# Design review: a minibinder for a Neglectibacter timonensis lipoprotein

Target lipoprotein, possibly a single domain of it: MMKKSYFSLFLLTAALLLTGCAADKSAGPELRTYAYTASEEPVKPTLQFQEDGQFQFSYSVLSSQILCGAYEVQDDSLLLKAEGDSGIYVFRLNGEFLTFDAKASPKLPGFASIPDGAVFR

Starting binder, 91 residues: DDLIEVTYKGGGKIYKNLFENEKVSFSKDPISPEDYEKIIYSFPKSLSKEKIEKIKKWFEKKIKTAKEFKNFKIKKYEKDGKVVIEIKKKQ

Computed backbone of the complex, before any changes:
Amino acid sequence: MMKKSYFSLFLLTAALLLTGCAADKSAGPELRTYAYTASEEPVKPTLQFQEDGQFQFSYSVLSSQILCGAYEVQDDSLLLKAEGDSGIYVFRLNGEFLTFDAKASPKLPGFASIPDGAVFR
Amino acid sequence: DDLIEVTYKGGGKIYKNLFENEKVSFSKDPISPEDYEKIIYSFPKSLSKEKIEKIKKWFEKKIKTAKEFKNFKIKKYEKDGKVVIEIKKKQ
Repeated sequence: MMKKSYFSLFLLTAALLLTGCAADKSAGPELRTYAYTASEEPVKPTLQFQEDGQFQFSYSVLSSQILCGAYEVQDDSLLLKAEGDSGIYVFRLNGEFLTFDAKASPKLPGFASIPDGAVFR
Repeated sequence: DDLIEVTYKGGGKIYKNLFENEKVSFSKDPISPEDYEKIIYSFPKSLSKEKIEKIKKWFEKKIKTAKEFKNFKIKKYEKDGKVVIEIKKKQ
């Protein structure tokens, strides 16, 4: 039976390993969840990246849809290739944060309040 | 943390984390509310009265103004000590 201290140390070690892998390359996003923190929604829109090159984009508390697929980096552009016939969503890589390029992206439902240039941190 | 439960026509369900926790329901479901039957939001008991009122006001305004929800009604109640917001298709 493992003690609480071993469990806590294990969780800390696992988190450090994941963070280390995420910080390994300067060309792509960090492998974490980014949030549009300025949103007025009670549950903020989020964008998450995973080791397998997949993303998850939750754009509104009012939608059950989570856009998923592979992402690709082209210069400072982050291309989210949503599965199905959902299109390619574009963000700009700006160091520690991402900005939504609404003009280059498919139109989100009208109830989604993510303006052009929205900052995900 | 509490979950957001969405019920489709036919009874299928999706769950989504209420707050910016790393636990997120994964789904490639339709983006149109016309495929929903009901959406239930359950909020933690620990939320302040002020925060709960802001959330209720936000939902009331959004459901009233968003064209995608014109055929839905909003209901607010308590269940198991949690504040619940229910958005259900009109009969």

The site combined a strand surface, including target T46, Q48, Q56, S58 and C68, with loops at E40–K44, V61–I66 and P109–S113. In the starting design, binder W58 and F59 lay in a helix against target P42, V61 and L62. Binder Y8 and Y36 hydrogen-bonded to target S64, while binder P33, E68 and F69 gathered around target F111.

All structures and binding changes here were computed predictions, not measurements.

## Candidate 1: A66L

A66L was expected to bind more weakly than the starting design, the first baseline. In a binder loop, alanine had only grazed target F111, whereas leucine rested against it. Despite gains elsewhere, binder F69 lost target F111 and binder E68 lost its hydrogen bond to target G110, so the larger side chain may have displaced its neighbours. The edit was dropped.

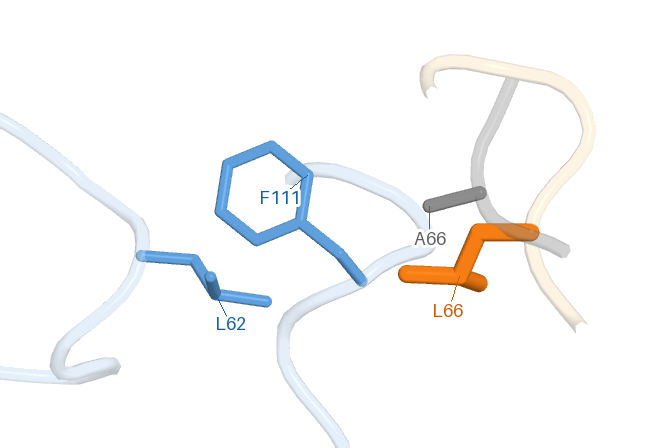
A66L near target L62 and F111, with the old side chain gray, the new one orange and target residues blue. The close-ups each come from a single predicted structure, whose polar contacts are dashed; the text follows the consensus of the predictions, so the two can differ.

## Candidate 2: Y8F

The Y8F variant was predicted to bind more tightly than the baseline. Removing the hydroxyl from this first-strand residue traded a hydrogen bond to target S64 for packing across target L62, S63 and S64. The pose shifted, bringing binder I4 onto target V43 and binder F26 onto target I66. A plain ring may have settled more easily against this loop. Y8F became the baseline.

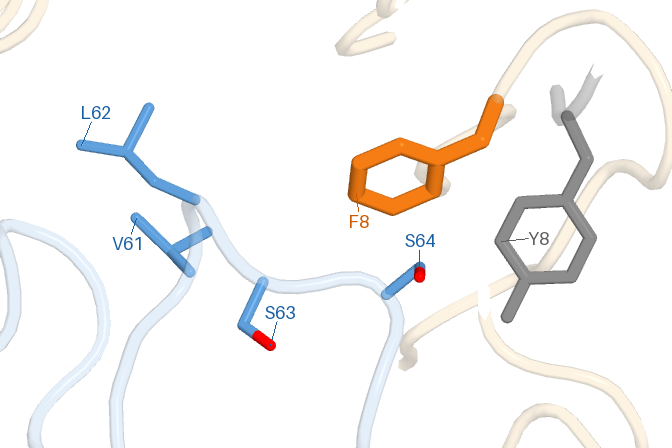
Y8F beside target V61–S64, with the old binder laid onto the new pose.

## Candidate 3: Y15I+E20D

Versus the baseline, Y15I+E20D bound about equally well in the prediction. Binder Y15, in the second strand, had only brushed target S64, and isoleucine made no lasting contact. Neither acid at loop position 20 engaged the target, which probably explained the tolerance. Neither edit was kept.

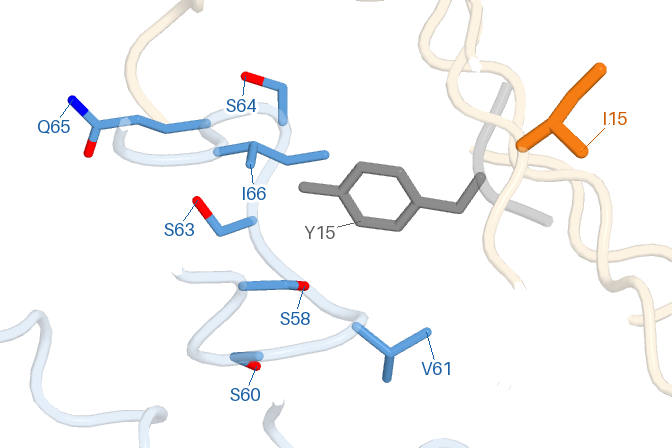
Y15I with target S58, S60, V61 and S63–I66.

## Candidate 4: F8Y+Y36S

Once F8Y+Y36S was made, the modelled grip was far looser than the baseline's. The restored tyrosine touched only target S64, and serine at binder loop position 36 lost the hydrogen bonds to the backbone of target L62 and S64. Serine was probably too short to place its hydroxyl there, though undoing Y8F may have shared the blame. Both edits were discarded.

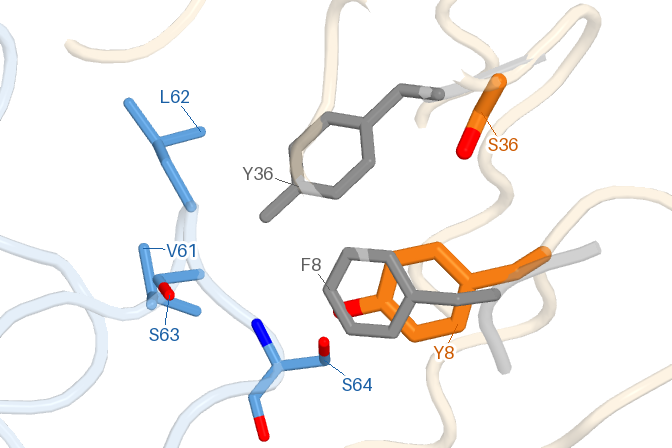
F8Y+Y36S beside target V61–S64.

## Candidate 5: E20A+E68K

E20A+E68K pushed predicted binding far below the baseline. The binder could not be placed reliably, leaving its new contacts unknown. Of these two loop residues, E20 had made no stable contact, while E68 had leaned on target F111. The charge reversal was thus the likelier cause, but it was not tested alone. The pair was dropped.

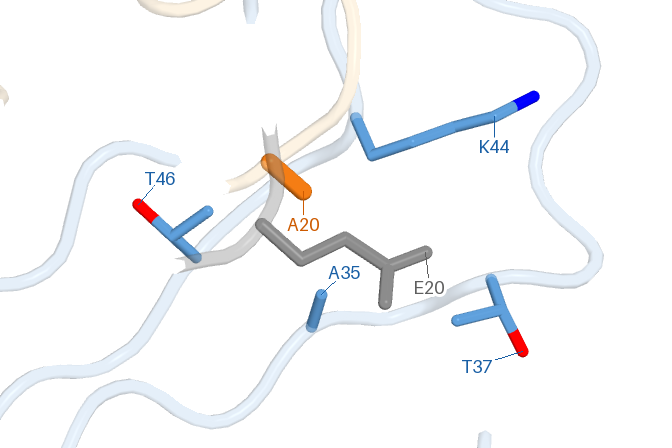
E20A with target A35, T37, K44 and T46.

## Candidate 6: W58R

Compared with the baseline, W58R was expected to bind more tightly. The helix tryptophan had covered target E40–P42, V61 and L62 and hydrogen-bonded to the E40 backbone. Arginine retained only P42 and sat near the like charge of target K44. However, the pose shifted and binder K62 formed a salt bridge with target E41, which may have offset the losses; the contacts explained the gain only partly. W58R joined Y8F in the baseline.

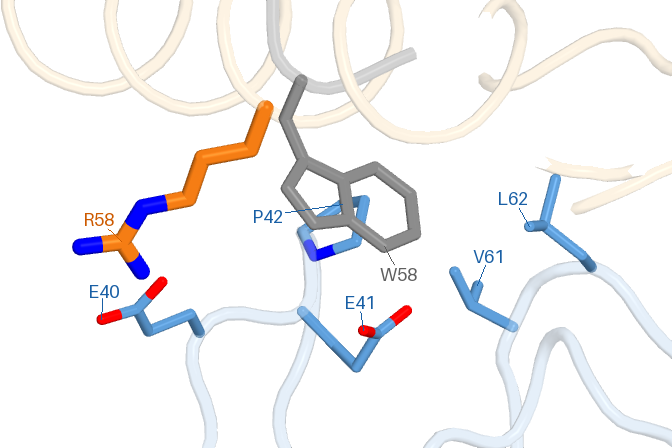
W58R with target E40–P42, V61 and L62.

## Candidate 7: F8V+K23I

The F8V+K23I variant was predicted to bind far less tightly than the baseline. Valine lost the ring's hold on target L62–S64, and the pose moved. In the binder's third strand, K23 had skimmed target Q48, whereas isoleucine met target Q56 and C68. The missing ring seemed the likelier culprit, although this pair could not separate the effects. The baseline stood.

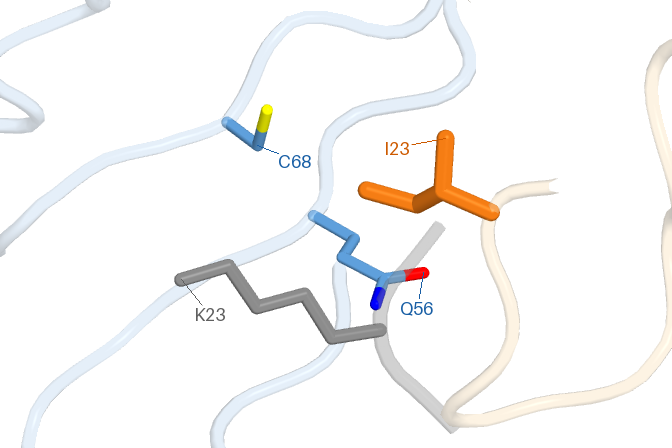
K23I near target Q56 and C68, with the old binder laid onto the new pose.

## Candidate 8: A66G

Versus the baseline, A66G bound far worse in the prediction, and no trustworthy pose emerged. Alanine's marginal contact with target F111 hardly accounted for so large a loss. Glycine may instead have loosened the loop carrying binder E68 and F69. Alanine stayed.

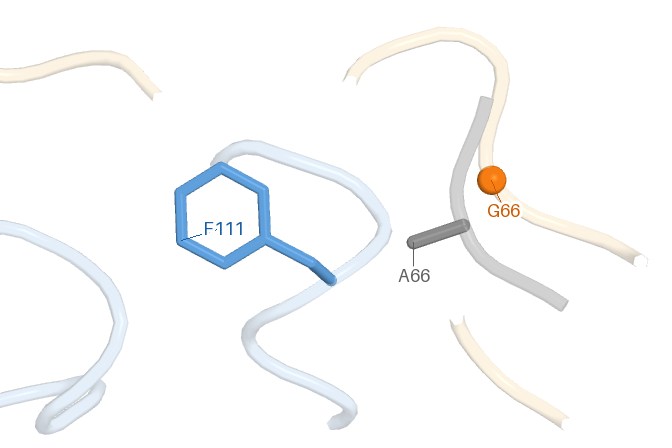
A66G near target F111.

## Candidate 9: F69V

Once F69V was made, the binder was predicted to grip far more loosely than the baseline. The loop phenylalanine had bridged target L62 and F111. Valine held neither, and the binder adopted a different pose, suggesting that a short branched side chain could not span these two target loops. F69 was retained.

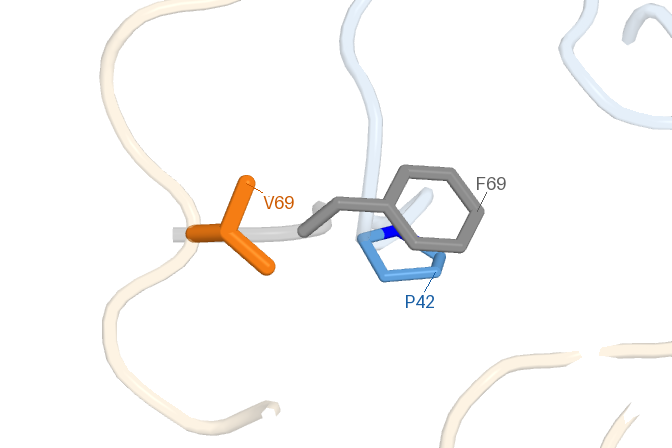
F69V with target P42, the old binder laid onto the new pose.

## Candidate 10: I31H

I31H sent computed binding sharply downward from the baseline. This binder loop position kept its backbone hydrogen bond to target S64. Binder P30 lost that serine, but other contacts appeared, including a hydrogen bond from binder K16 to target S58. The contacts did not explain the drop, and the edit was set aside.

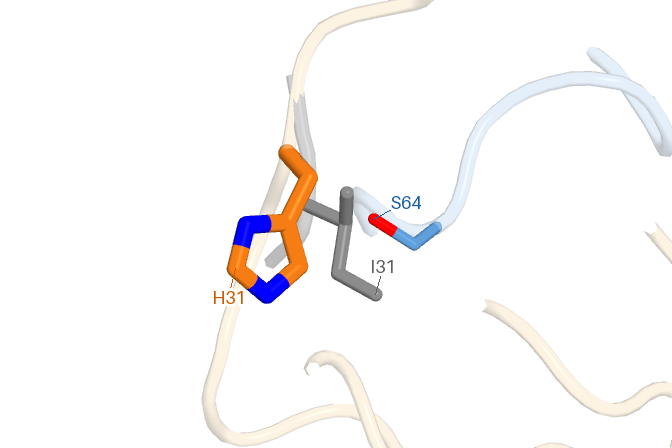
I31H near target S64, with the old binder laid onto the new pose.

## Candidate 11: F59M

F59M was expected to bind far more weakly than the baseline. From the binder helix, phenylalanine had rested on the hydrophobic patch of target P42, V61 and L62. The variant had no dependable pose. Although also hydrophobic, flexible methionine probably could not replace a broad, rigid ring. F59 stayed.

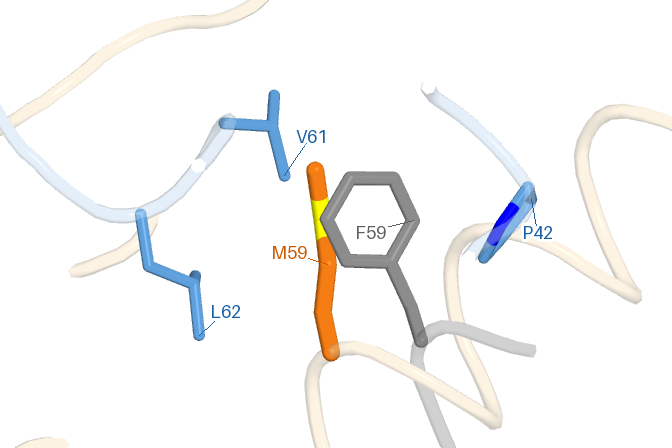
F59M with target P42, V61 and L62.

## Candidate 12: E68D+F69M

The E68D+F69M variant was predicted to bind far less tightly than the baseline. Binder E68 had contacted target F111, and binder F69 both target L62 and F111; the new placement was too uncertain to interpret. Losing the ring was a plausible cause, as with F69V, but both residues changed together. Neither edit was kept.

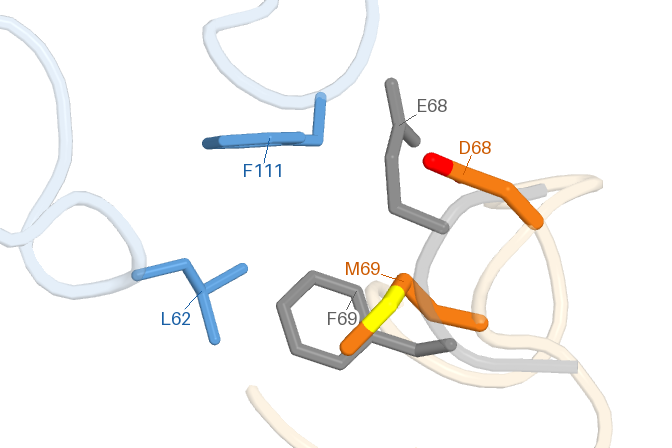
E68D+F69M near target L62 and F111, with the variant laid onto the earlier design's pose.

## Candidate 13: K23I+R58W

Versus the baseline, K23I+R58W bound better in the prediction. Where lysine had scarcely reached target Q48, binder I23 made a backbone hydrogen bond to it and lay across target Q48, Q56, S58 and I66. In the shifted pose, binder W58 recovered its broad contact with target E40–P42, V61 and L62, while binder K62 lost its salt bridge.

This became the baseline. It differed from candidate 2 only by K23I and surpassed that candidate's successor, implying that isoleucine helped when F8 and W58 were present. A branched, strand-favoring side chain plausibly suited the target's strand surface. The reversion's own contribution remained unresolved.

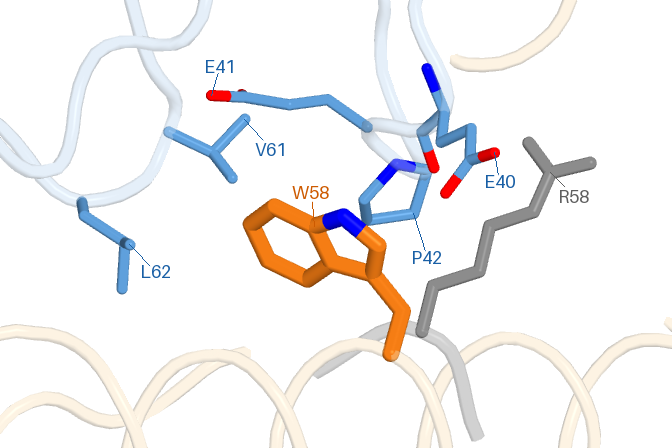
R58W with target E40–P42, V61 and L62.

## Candidate 14: E22H

Once E22H was made, the modelled grip was about as tight as the baseline's. Glutamate in the binder's third strand had grazed target T33 and Q48. Histidine settled on T33, while binder K16 lost its hydrogen bond to target T46, perhaps an even trade. The edit was not carried forward.

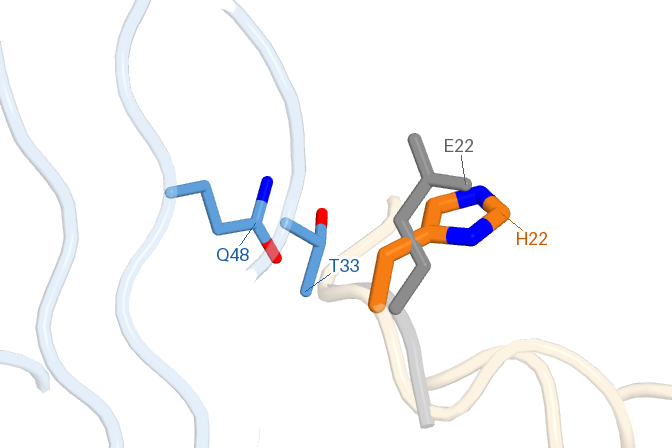
E22H near target T33 and Q48.

## Candidate 15: P30M

P30M pushed predicted binding below the baseline. Both residues lay against target Q65, so the contacts offered no explanation. Proline's constrained backbone may have helped shape this binder loop. P30 was retained.

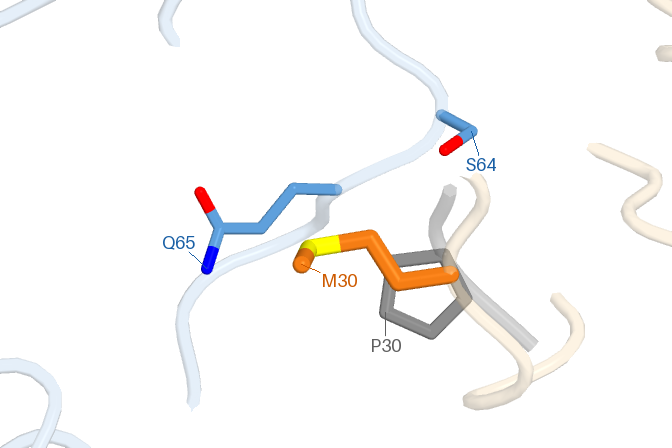
P30M beside target S64 and Q65.

## Candidate 16: E68D

E68D was expected to bind about as tightly as the baseline. The shorter acid kept its contact with target F111 but lost the hydrogen bond to the target G110 backbone, which therefore seemed dispensable. This also pointed to F69M as the problem in candidate 12, albeit on a different baseline. E68 stayed.

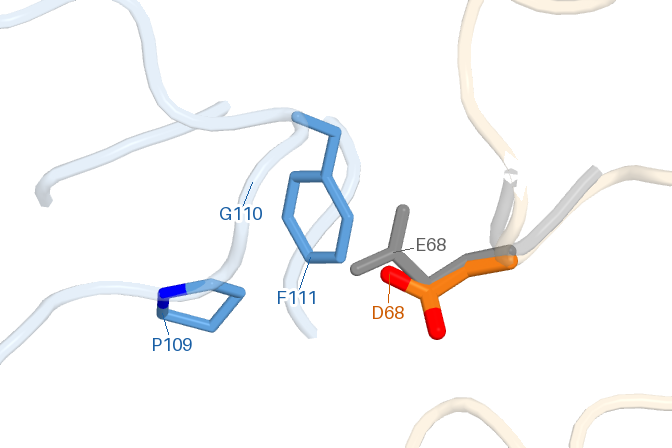
E68D with target P109, G110 and F111.

## Candidate 17: I4V+I31K

The I4V+I31K variant was predicted to bind less tightly than the baseline. Valine in the binder's first strand still reached target V43, but lysine at position 31 lost the backbone hydrogen bond to target S64. Together with I31H, this hinted that the binder loop preferred a hydrophobic residue there, though I31K was not isolated. Both edits were dropped.

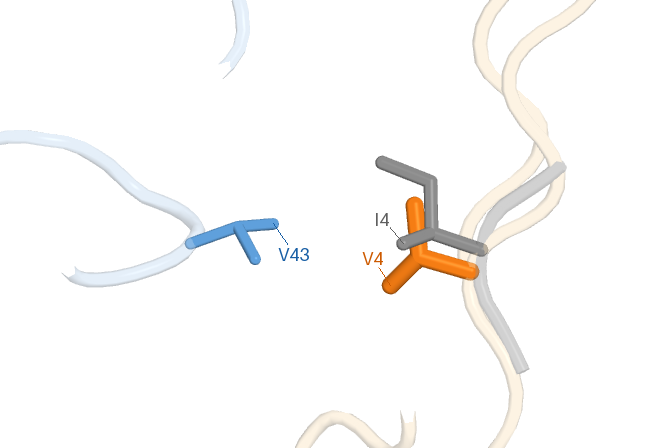
I4V beside target V43.

## Candidate 18: K16R

Versus the baseline, K16R bound about equally well in the prediction. From the binder's second strand, arginine preserved the contact with target V43 and the hydrogen bonds to target S58 and the K44 backbone, but lost the bond to target T46. Either long, basic side chain apparently served. Lysine was kept.

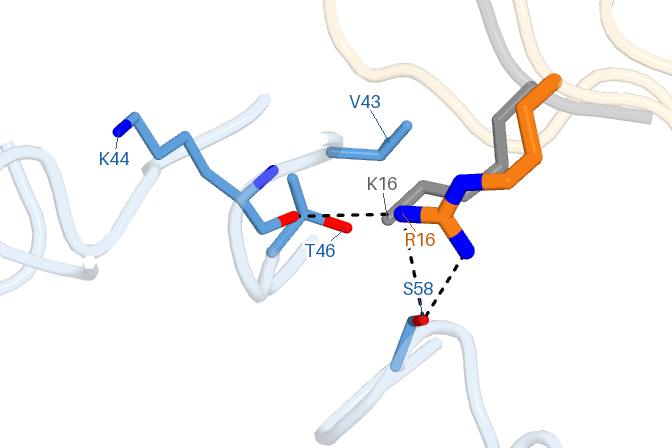
K16R with target V43, K44, T46 and S58.

## Candidate 19: P33L

Once P33L was made, the predicted grip roughly matched the baseline's. Leucine in this binder loop kept proline's contact with target F111 and added target P109. Among other changes, binder I14 came away from target S64 and I66, so gains and losses may have cancelled. The edit was not adopted.

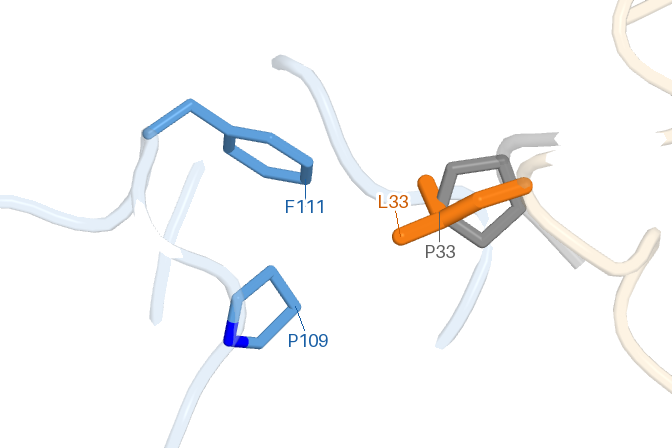
P33L near target P109 and F111.

## Final design: Y8F+K23I

The best design was candidate 13, which carried Y8F+K23I with position 58 back at tryptophan. It was predicted to bind far better than the start, through a confidently modelled interface.

Final binder: DDLIEVTFKGGGKIYKNLFENEIVSFSKDPISPEDYEKIIYSFPKSLSKEKIEKIKKWFEKKIKTAKEFKNFKIKKYEKDGKVVIEIKKKQ

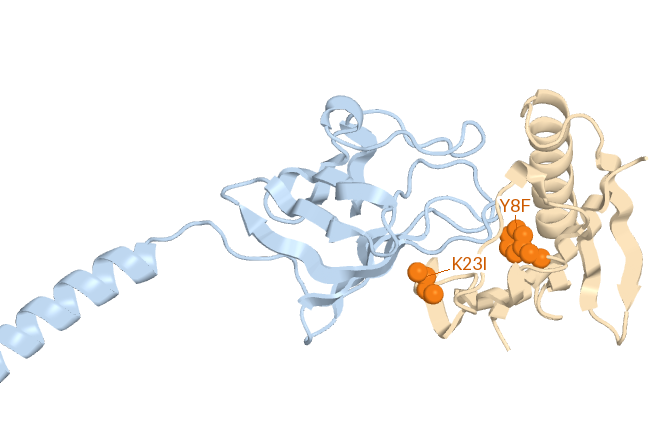
The final complex, with the target pale blue, the binder pale orange and the side chains changed by Y8F+K23I as orange spheres.

## What this target wanted from a binder

The predictions favored aromatic rings against the target's loops: binder F8 on target L62–S64, binder F59 on target P42, V61 and L62, and binder F69 between target L62 and F111. Binder Y36 appeared to need tyrosine's reach to hydrogen-bond to the target backbone. Binder position 58 was more permissive: tryptophan served in the final design, but arginine had improved an earlier one.

On the target's strands, the predictions favored isoleucine at binder position 23, covering target Q48, Q56 and S58, and accepted lysine or arginine as the hydrogen-bond donor at binder position 16. In the binder's loops, they favored keeping P30, I31 and A66, with either acid at 68.

The changes to avoid were replacing the rings at binder positions 59 and 69, putting glycine or leucine at 66, and introducing M30 or H31. Paired edits also cast suspicion on binder V8, S36, K31 and K68. Extra contact with target T33 or P109 brought no predicted gain.